Sequence variants of a minibinder against an archaeal nascent polypeptide-associated complex protein

Target, the nascent polypeptide-associated complex protein of Sulfolobus acidocaldarius: MPKFNPKQMKDLERMLGLKTEQLNAVKVTIELQDKILVIDNPVVVKMLAQGQEVFSVMGSAREESKQQQKVEIKEEDVKFIMEQTGKSEKEAREALEKSNGDIAKAILALTEGENK

Starting minibinder, 93 residues: DDNKPYYLNMRIKFKGNPYYLGIPLPFKTKKAAKKFVKRSVRLVKKNPDSEEPIIDLWSEDESVYIHIKRDEKGKVTIKYKAPPSFDIEEVLN

Here is the predicted structure of the unmutated complex.
């Protein structure tokens, strides 16, 4: 990982008034309202500039969903729904996916409109 | 005019580092921003012990852009654009 040497940092402070500290970060995580950005092996520099604390973060970001825990659809659950509802594998799988892996909700969705 | 807040973006690159260090600089006045440009030129001029810094400074609307570096012969070169209201020649002299 590239680093700024102590002389470079001292020159920034002495001549420009920019106090700097390079942080040896392994990862930067930025939690947005609806997703998470992750930067692995970033270059992170903390600066005090014009009375403000500023962090420069450099690297490639990837996205992670806060709600994207992929619900793993188990084949045994699909088969159970087929047995309980009489529906096709396709119908059972789709209902289970729409119900986020909740078997009871999937069965209710496929049997809505039945008496008992 | 020179008493209004003025914003500059700054990028610094040192030899041997593939990344620019980016620094947002909200100055309280345009006069303070001009002084910072002058100090940036001085840093490049007087920095034989640091690796060859390359400094870019630009206004938010990009009407001011200043590129400061040493060339291969060690001479400081400054490429710029600026409107007359910025008076860049006063800053660089």
């Amino acid at each position: 990982m590239p680093k700024f040497n102590p002389k470079q940092m001292k020159d920034l402070e002495r001549m420009l008034g920019l106090k700097t500290e390079q942080l040896n970060a392994v990862k930067v995580t930025i939690e947005l309202q609806d997703k998470i950005l992750v930067i692995d092996n970033p270059v992170v520099v903390k600066m005090l500039a014009q009375g403000q604390e500023v962090f420069s973060v450099m690297g490639s970001a990837r996205e992670e969903s806060k709600q994207q825990q992929k619900v793993e659809i188990k084949e045994e659950d699909v088969k159970f729904i087929m047995e309980q509802t009489g529906k096709s594998e396709k119908e059972a799988r789709e209902a289970l996916e729409k119900s986020n892996g909740d078997i009871a909700k999937a069965i209710l969705a496929l049997t809505e409109g039945e008496n008992k | 005019d020179d008493n209004k807040p003025y914003y500059l973006n700054m990028r610094i690159k040192f030899k041997g580092n593939p990344y620019y260090l980016g620094i947002p600089l909200p100055f309280k006045t345009k006069k303070a921003a001009k002084k910072f440009v002058k100090r940036s030129v001085r840093l490049v001029k007087k920095n034989p012990d640091s690796e060859e810094p390359i400094i870019d400074l630009w206004s938010e609307d990009e009407s001011v852009y200043i590129h400061i570096k040493r060339d291969e012969k060690g001479k400081v070169t400054i490429k710029y654009k600026a409107p007359p209201s910025f008076d860049i020649e006063e800053v660089l002299n």

The target site is largely hydrophobic. Its N-terminal loop and helix present F4, L12, M15 and L16 beside the polar Q8 and D11, while its strands supply V43, V45, M47, V54, S56 and M58, with Q50 in a loop. The binder lays its second strand, including L21 through F27, along the target's strands and meets the target's helix with I12, F14, F36 and L43.

All structures are computed, and each mutation's effect is inferred from how a prediction model scores the interface, without any measurement. Mutations are in the binder, and each mutant is compared with the parent sequence, the best design so far.

G22P+P26K+S50V outperforms the starting sequence in silico. In the second strand, P22 keeps glycine's backbone hydrogen bond to target S56 and adds packing against target S56 and M58. K26 makes a backbone hydrogen bond to target Q52, which proline only grazed, while loop residue V50 gives up serine's hydrogen bond to target D11. A better seated strand may explain the gain, though this comparison cannot separate the mutations. All three are carried forward.

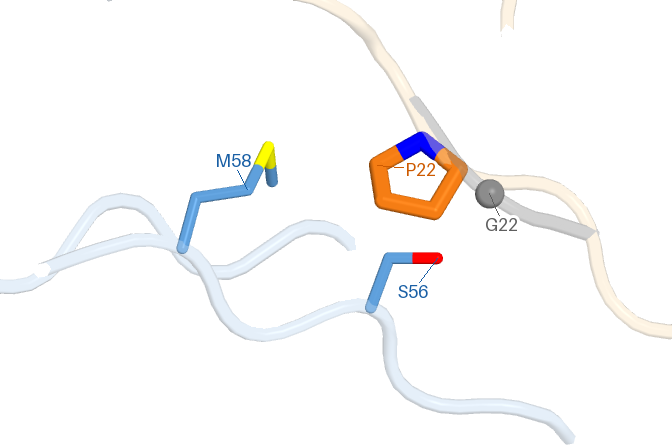
G22P beside target S56 and M58, with the old side chain gray, the new one orange and target residues blue. These views use one predicted model apiece and draw its polar contacts as dashes; some don't hold up in repeat predictions, and the text doesn't count them.

Y19F ranks level with the parent sequence and is not kept. This loop tyrosine rests against target K3 and F4, and phenylalanine retains the K3 contact. The hydroxyl appears to contribute little.

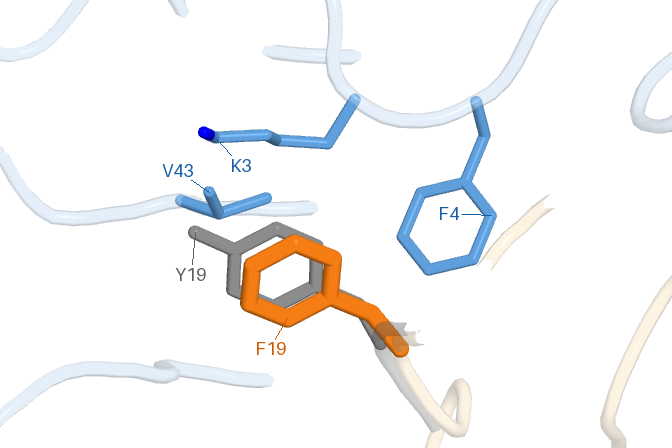
Y19F with target K3, F4 and V43.

With Y19F+R39K+D49E, predicted affinity is essentially unchanged. F19 again touches target K3. In the binder's first helix, K39 only brushes target L16, against which arginine packed, while the longer loop side chain E49 reaches a new hydrogen bond with target Q8. The effects may be small or may cancel, and the parent sequence stands.

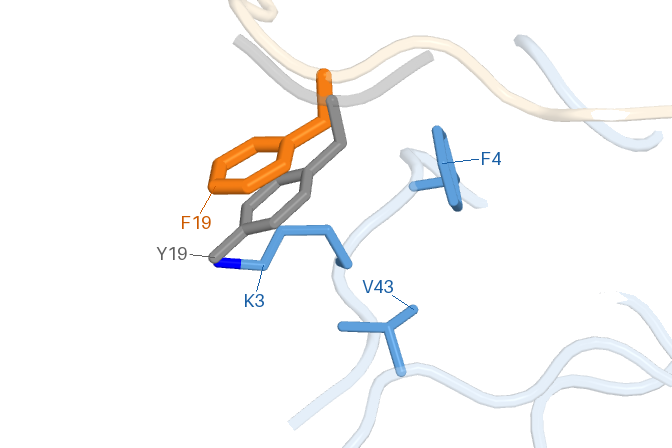
Y19F in the triple mutant, near target K3, F4 and V43.

F14Y+I23W+N47R ranks far lower. In the parent sequence, F14 lies against target F4 and Q8, I23 sits among target L12, L18 and M47, and N47 hydrogen-bonds to target D11. The mutant cannot be placed reliably on the target. Tryptophan could overfill the hydrophobic space around position 23, but either of the other mutations could be responsible.

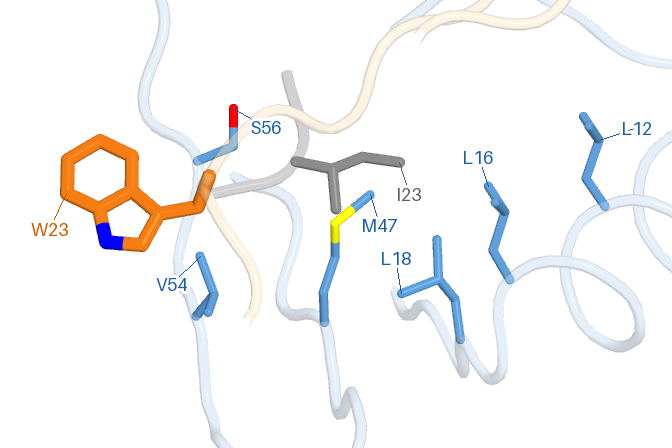
I23W among target L12, L16, L18, M47, V54 and S56.

P24D makes the modelled interaction weaker. This strand position has only glancing contact with target V54 before and after, but binder P22 loses target M58, and binder N17 and Y19 lose target K3. A charge beside a hydrophobic surface, or the loss of proline's rigidity, may shift the strand and the preceding loop.

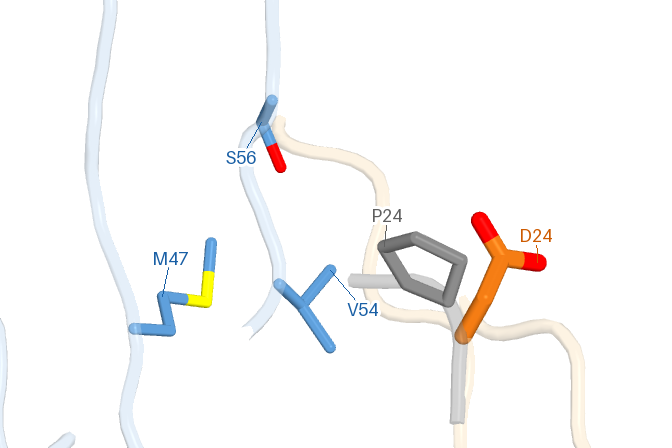
P24D with target M47, V54 and S56.

F27Y underperforms by a wide margin in silico. F27, in the second strand, leans on target Q50, and adding a hydroxyl leaves no trustworthy bound arrangement. That contact alone does not explain so large an effect.

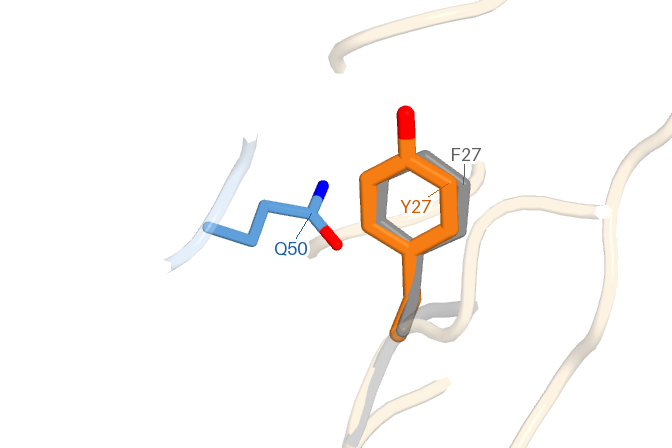
F27Y near target Q50, with the old binder superimposed on the new pose.

F27S is also far inferior by the score. Serine removes the ring that met target Q50, and the binder's placement is again uncertain. Since both a large and a small hydroxyl-bearing residue fare badly, the position probably needs a nonpolar side chain, perhaps partly for the binder's own fold.

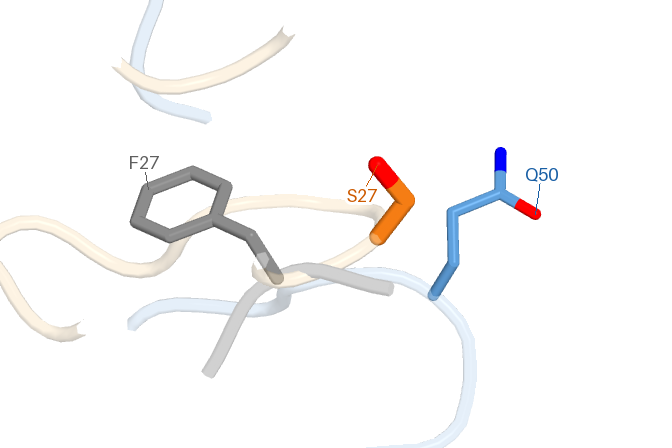
F27S beside target Q50.

For I12M+F14H+D49S, predicted affinity decreases sharply. In the parent sequence, I12 of the first strand only skims target L12 and L16, D49 has no consistent partner, and F14 packs against target F4 and Q8. The mutant yields no dependable complex. A more polar ring at position 14 is a plausible cause, shared with the mutant containing F14Y, but is not tested alone.

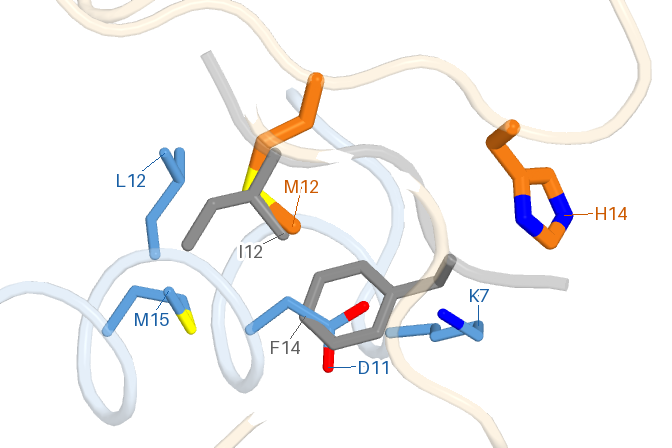
I12M and F14H near target K7, D11, L12 and M15, with the old binder overlaid on the new pose.

Y19L ranks slightly higher and joins the parent sequence. Where tyrosine lay against target K3 and F4, leucine contacts target F4 and V43. Given that phenylalanine made no difference, the small gain may come from a branched aliphatic shape fitting this hydrophobic patch better than a flat ring.

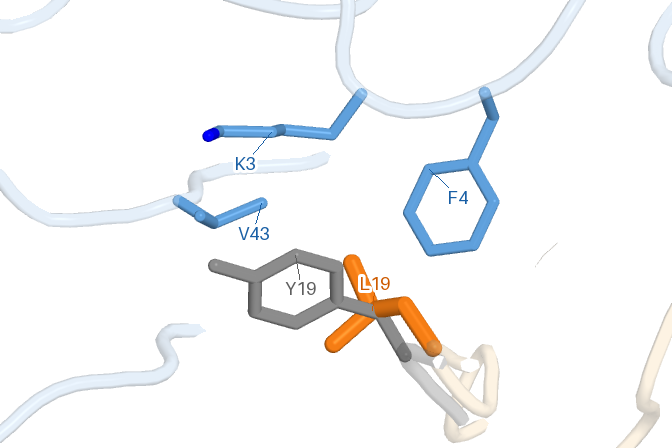
Y19L with target K3, F4 and V43.

D49E leaves the modelled interaction about as strong as before and is set aside. Aspartate hardly reaches target Q8, whereas glutamate hydrogen-bonds to it. Such a bond may do little more than replace bonds to water.

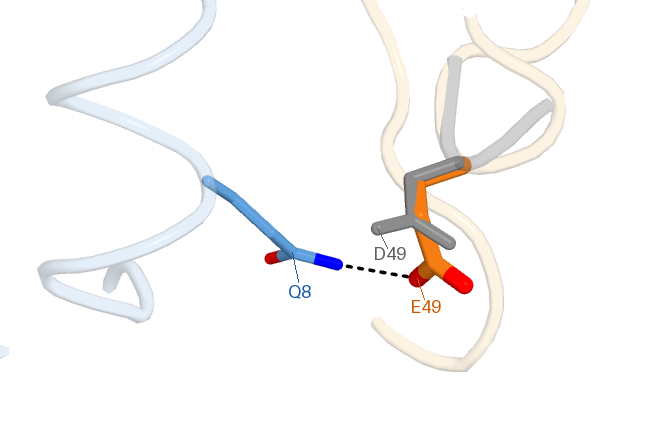
D49E beside target Q8.

K26P, a return to the starting residue, underperforms in silico. The backbone hydrogen bond moves from target Q52 to Q50, and binder L25 and F27 lose their packing against target A49 and Q50, respectively. Proline has no amide hydrogen and restricts the backbone, so it probably disturbs strand pairing here. This suggests that P26K contributed to the first mutant's gain.

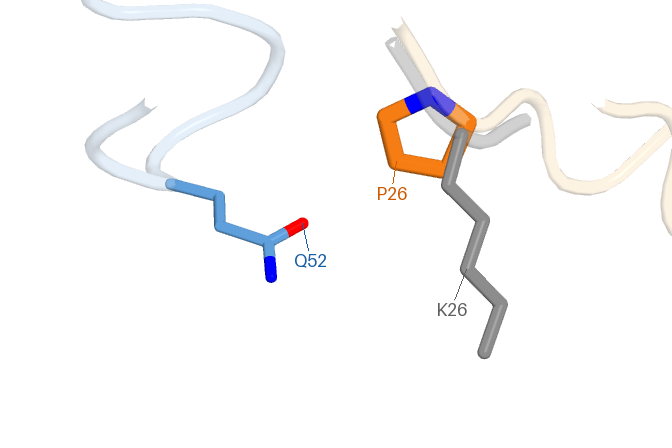
K26P beside target Q52.

With L43G, predicted affinity increases. Leucine in the first helix packed against target M15 and L16, and glycine keeps just a trace of the M15 contact. However, binder F14 now reaches target D11 and M15, and binder M10 meets target L16. Although glycine usually destabilizes a helix, removing the side chain may let the target's helix settle against these other residues. L43G is carried forward.

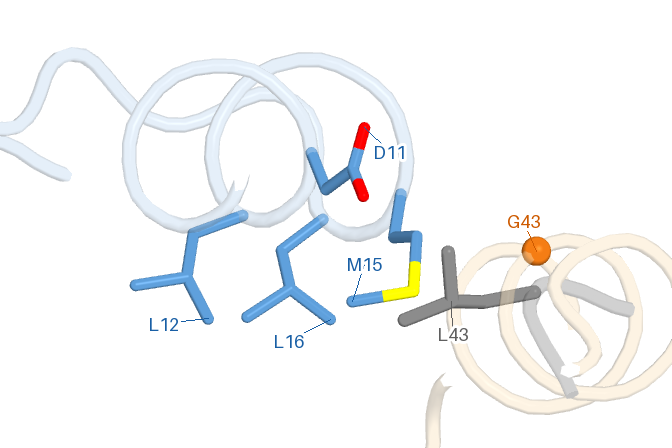
L43G facing target D11, L12, M15 and L16.

F14S+G43L+V50N ranks far below the new parent sequence. It removes a ring that contacts target F4, Q8, D11, L12 and M15, restores the bulk at position 43, and puts a polar residue where V50 now touches target M15. No reliable complex emerges. Losing F14 is a likely cause, though all three mutations could spoil packing against the target's helix.

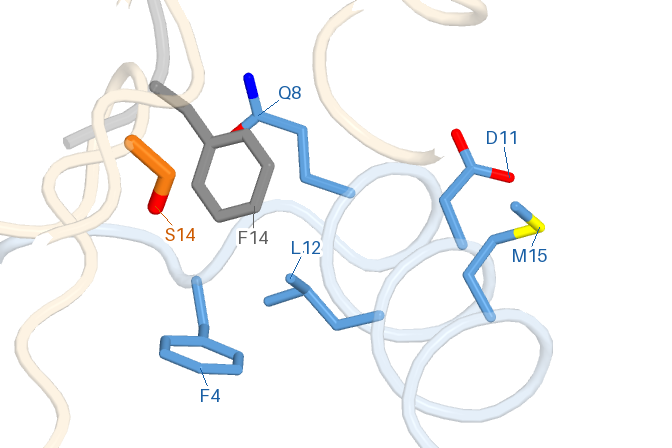
F14S with target F4, Q8, D11, L12 and M15.

On introducing L19F+Y20P+P22G, the modelled interaction gets weaker. F19 trades leucine's contact with target P2 for one with target M58, and position 20 remains marginal to the interface. G22 keeps the backbone hydrogen bond to target S56 but loses proline's packing against target S56 and M58. That loss, the ring at 19 or a loop constrained by P20 could each contribute.

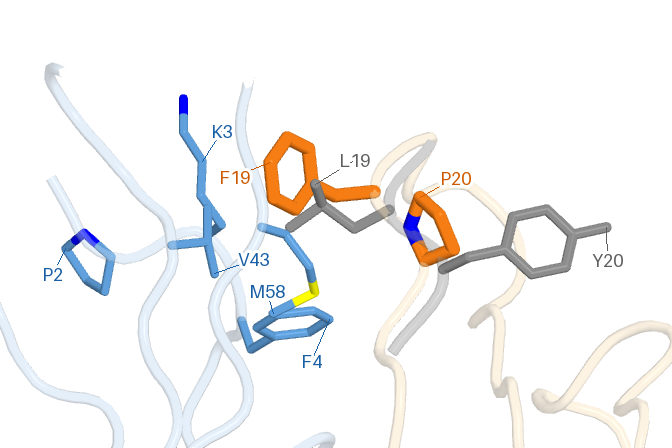
L19F and Y20P near target P2, K3, F4, V43 and M58.

N47F is comparable to the parent sequence by the score and is not adopted. This loop position exchanges a hydrogen bond to target D11 for packing against target D11 and R14, keeping its contact with target M15. Meanwhile binder I12 and F14 lose target L12, so gains and losses may balance.

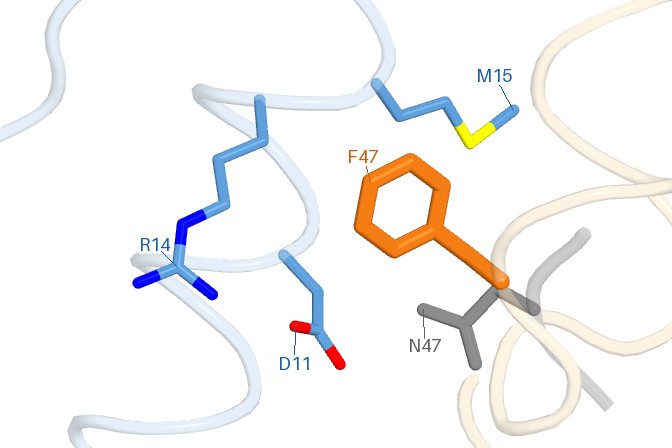
N47F with target D11, R14 and M15.

The best design is Y19L+G22P+P26K+L43G+S50V. It far outperforms the start in silico, and its interface is predicted with moderate confidence.

Final sequence: DDNKPYYLNMRIKFKGNPLYLPIPLKFKTKKAAKKFVKRSVRGVKKNPDVEEPIIDLWSEDESVYIHIKRDEKGKVTIKYKAPPSFDIEEVLN

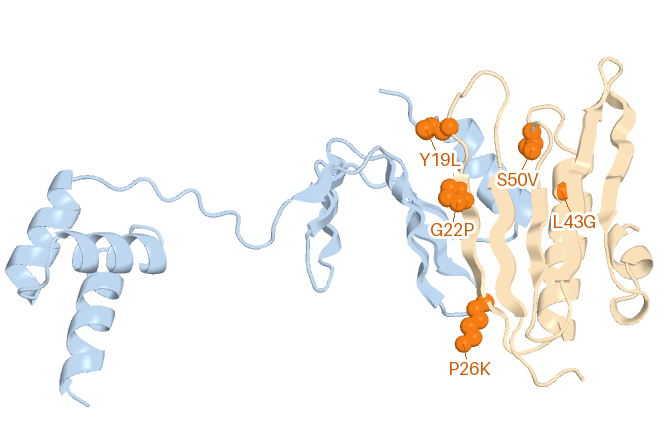
The final complex, with the target pale blue, the binder pale orange and side chains that differ from the start as orange spheres.

The predictions favor a binder that pairs a strand with this target's sheet and covers its N-terminal loop and helix with nonpolar side chains. Along the binder strand, that means backbone hydrogen bonds from P22 to target S56 and from a non-proline residue at 26 to target Q52, with hydrophobic L21, I23 and P24 alongside. Toward the target's N-terminus, they favor phenylalanine at binder position 14, leucine by a small margin at 19, and glycine over leucine at 43. Position 47 accepts asparagine or phenylalanine, and an added hydrogen bond from 49 brings no predicted benefit.

Binder F27 is best retained, although it has no steady target contact in the final model. The predictions argue against tyrosine or serine there, aspartate at 24 and proline at 26. More polar residues at 14 and tryptophan at 23 also look unfavorable, though that evidence comes only from combined mutations.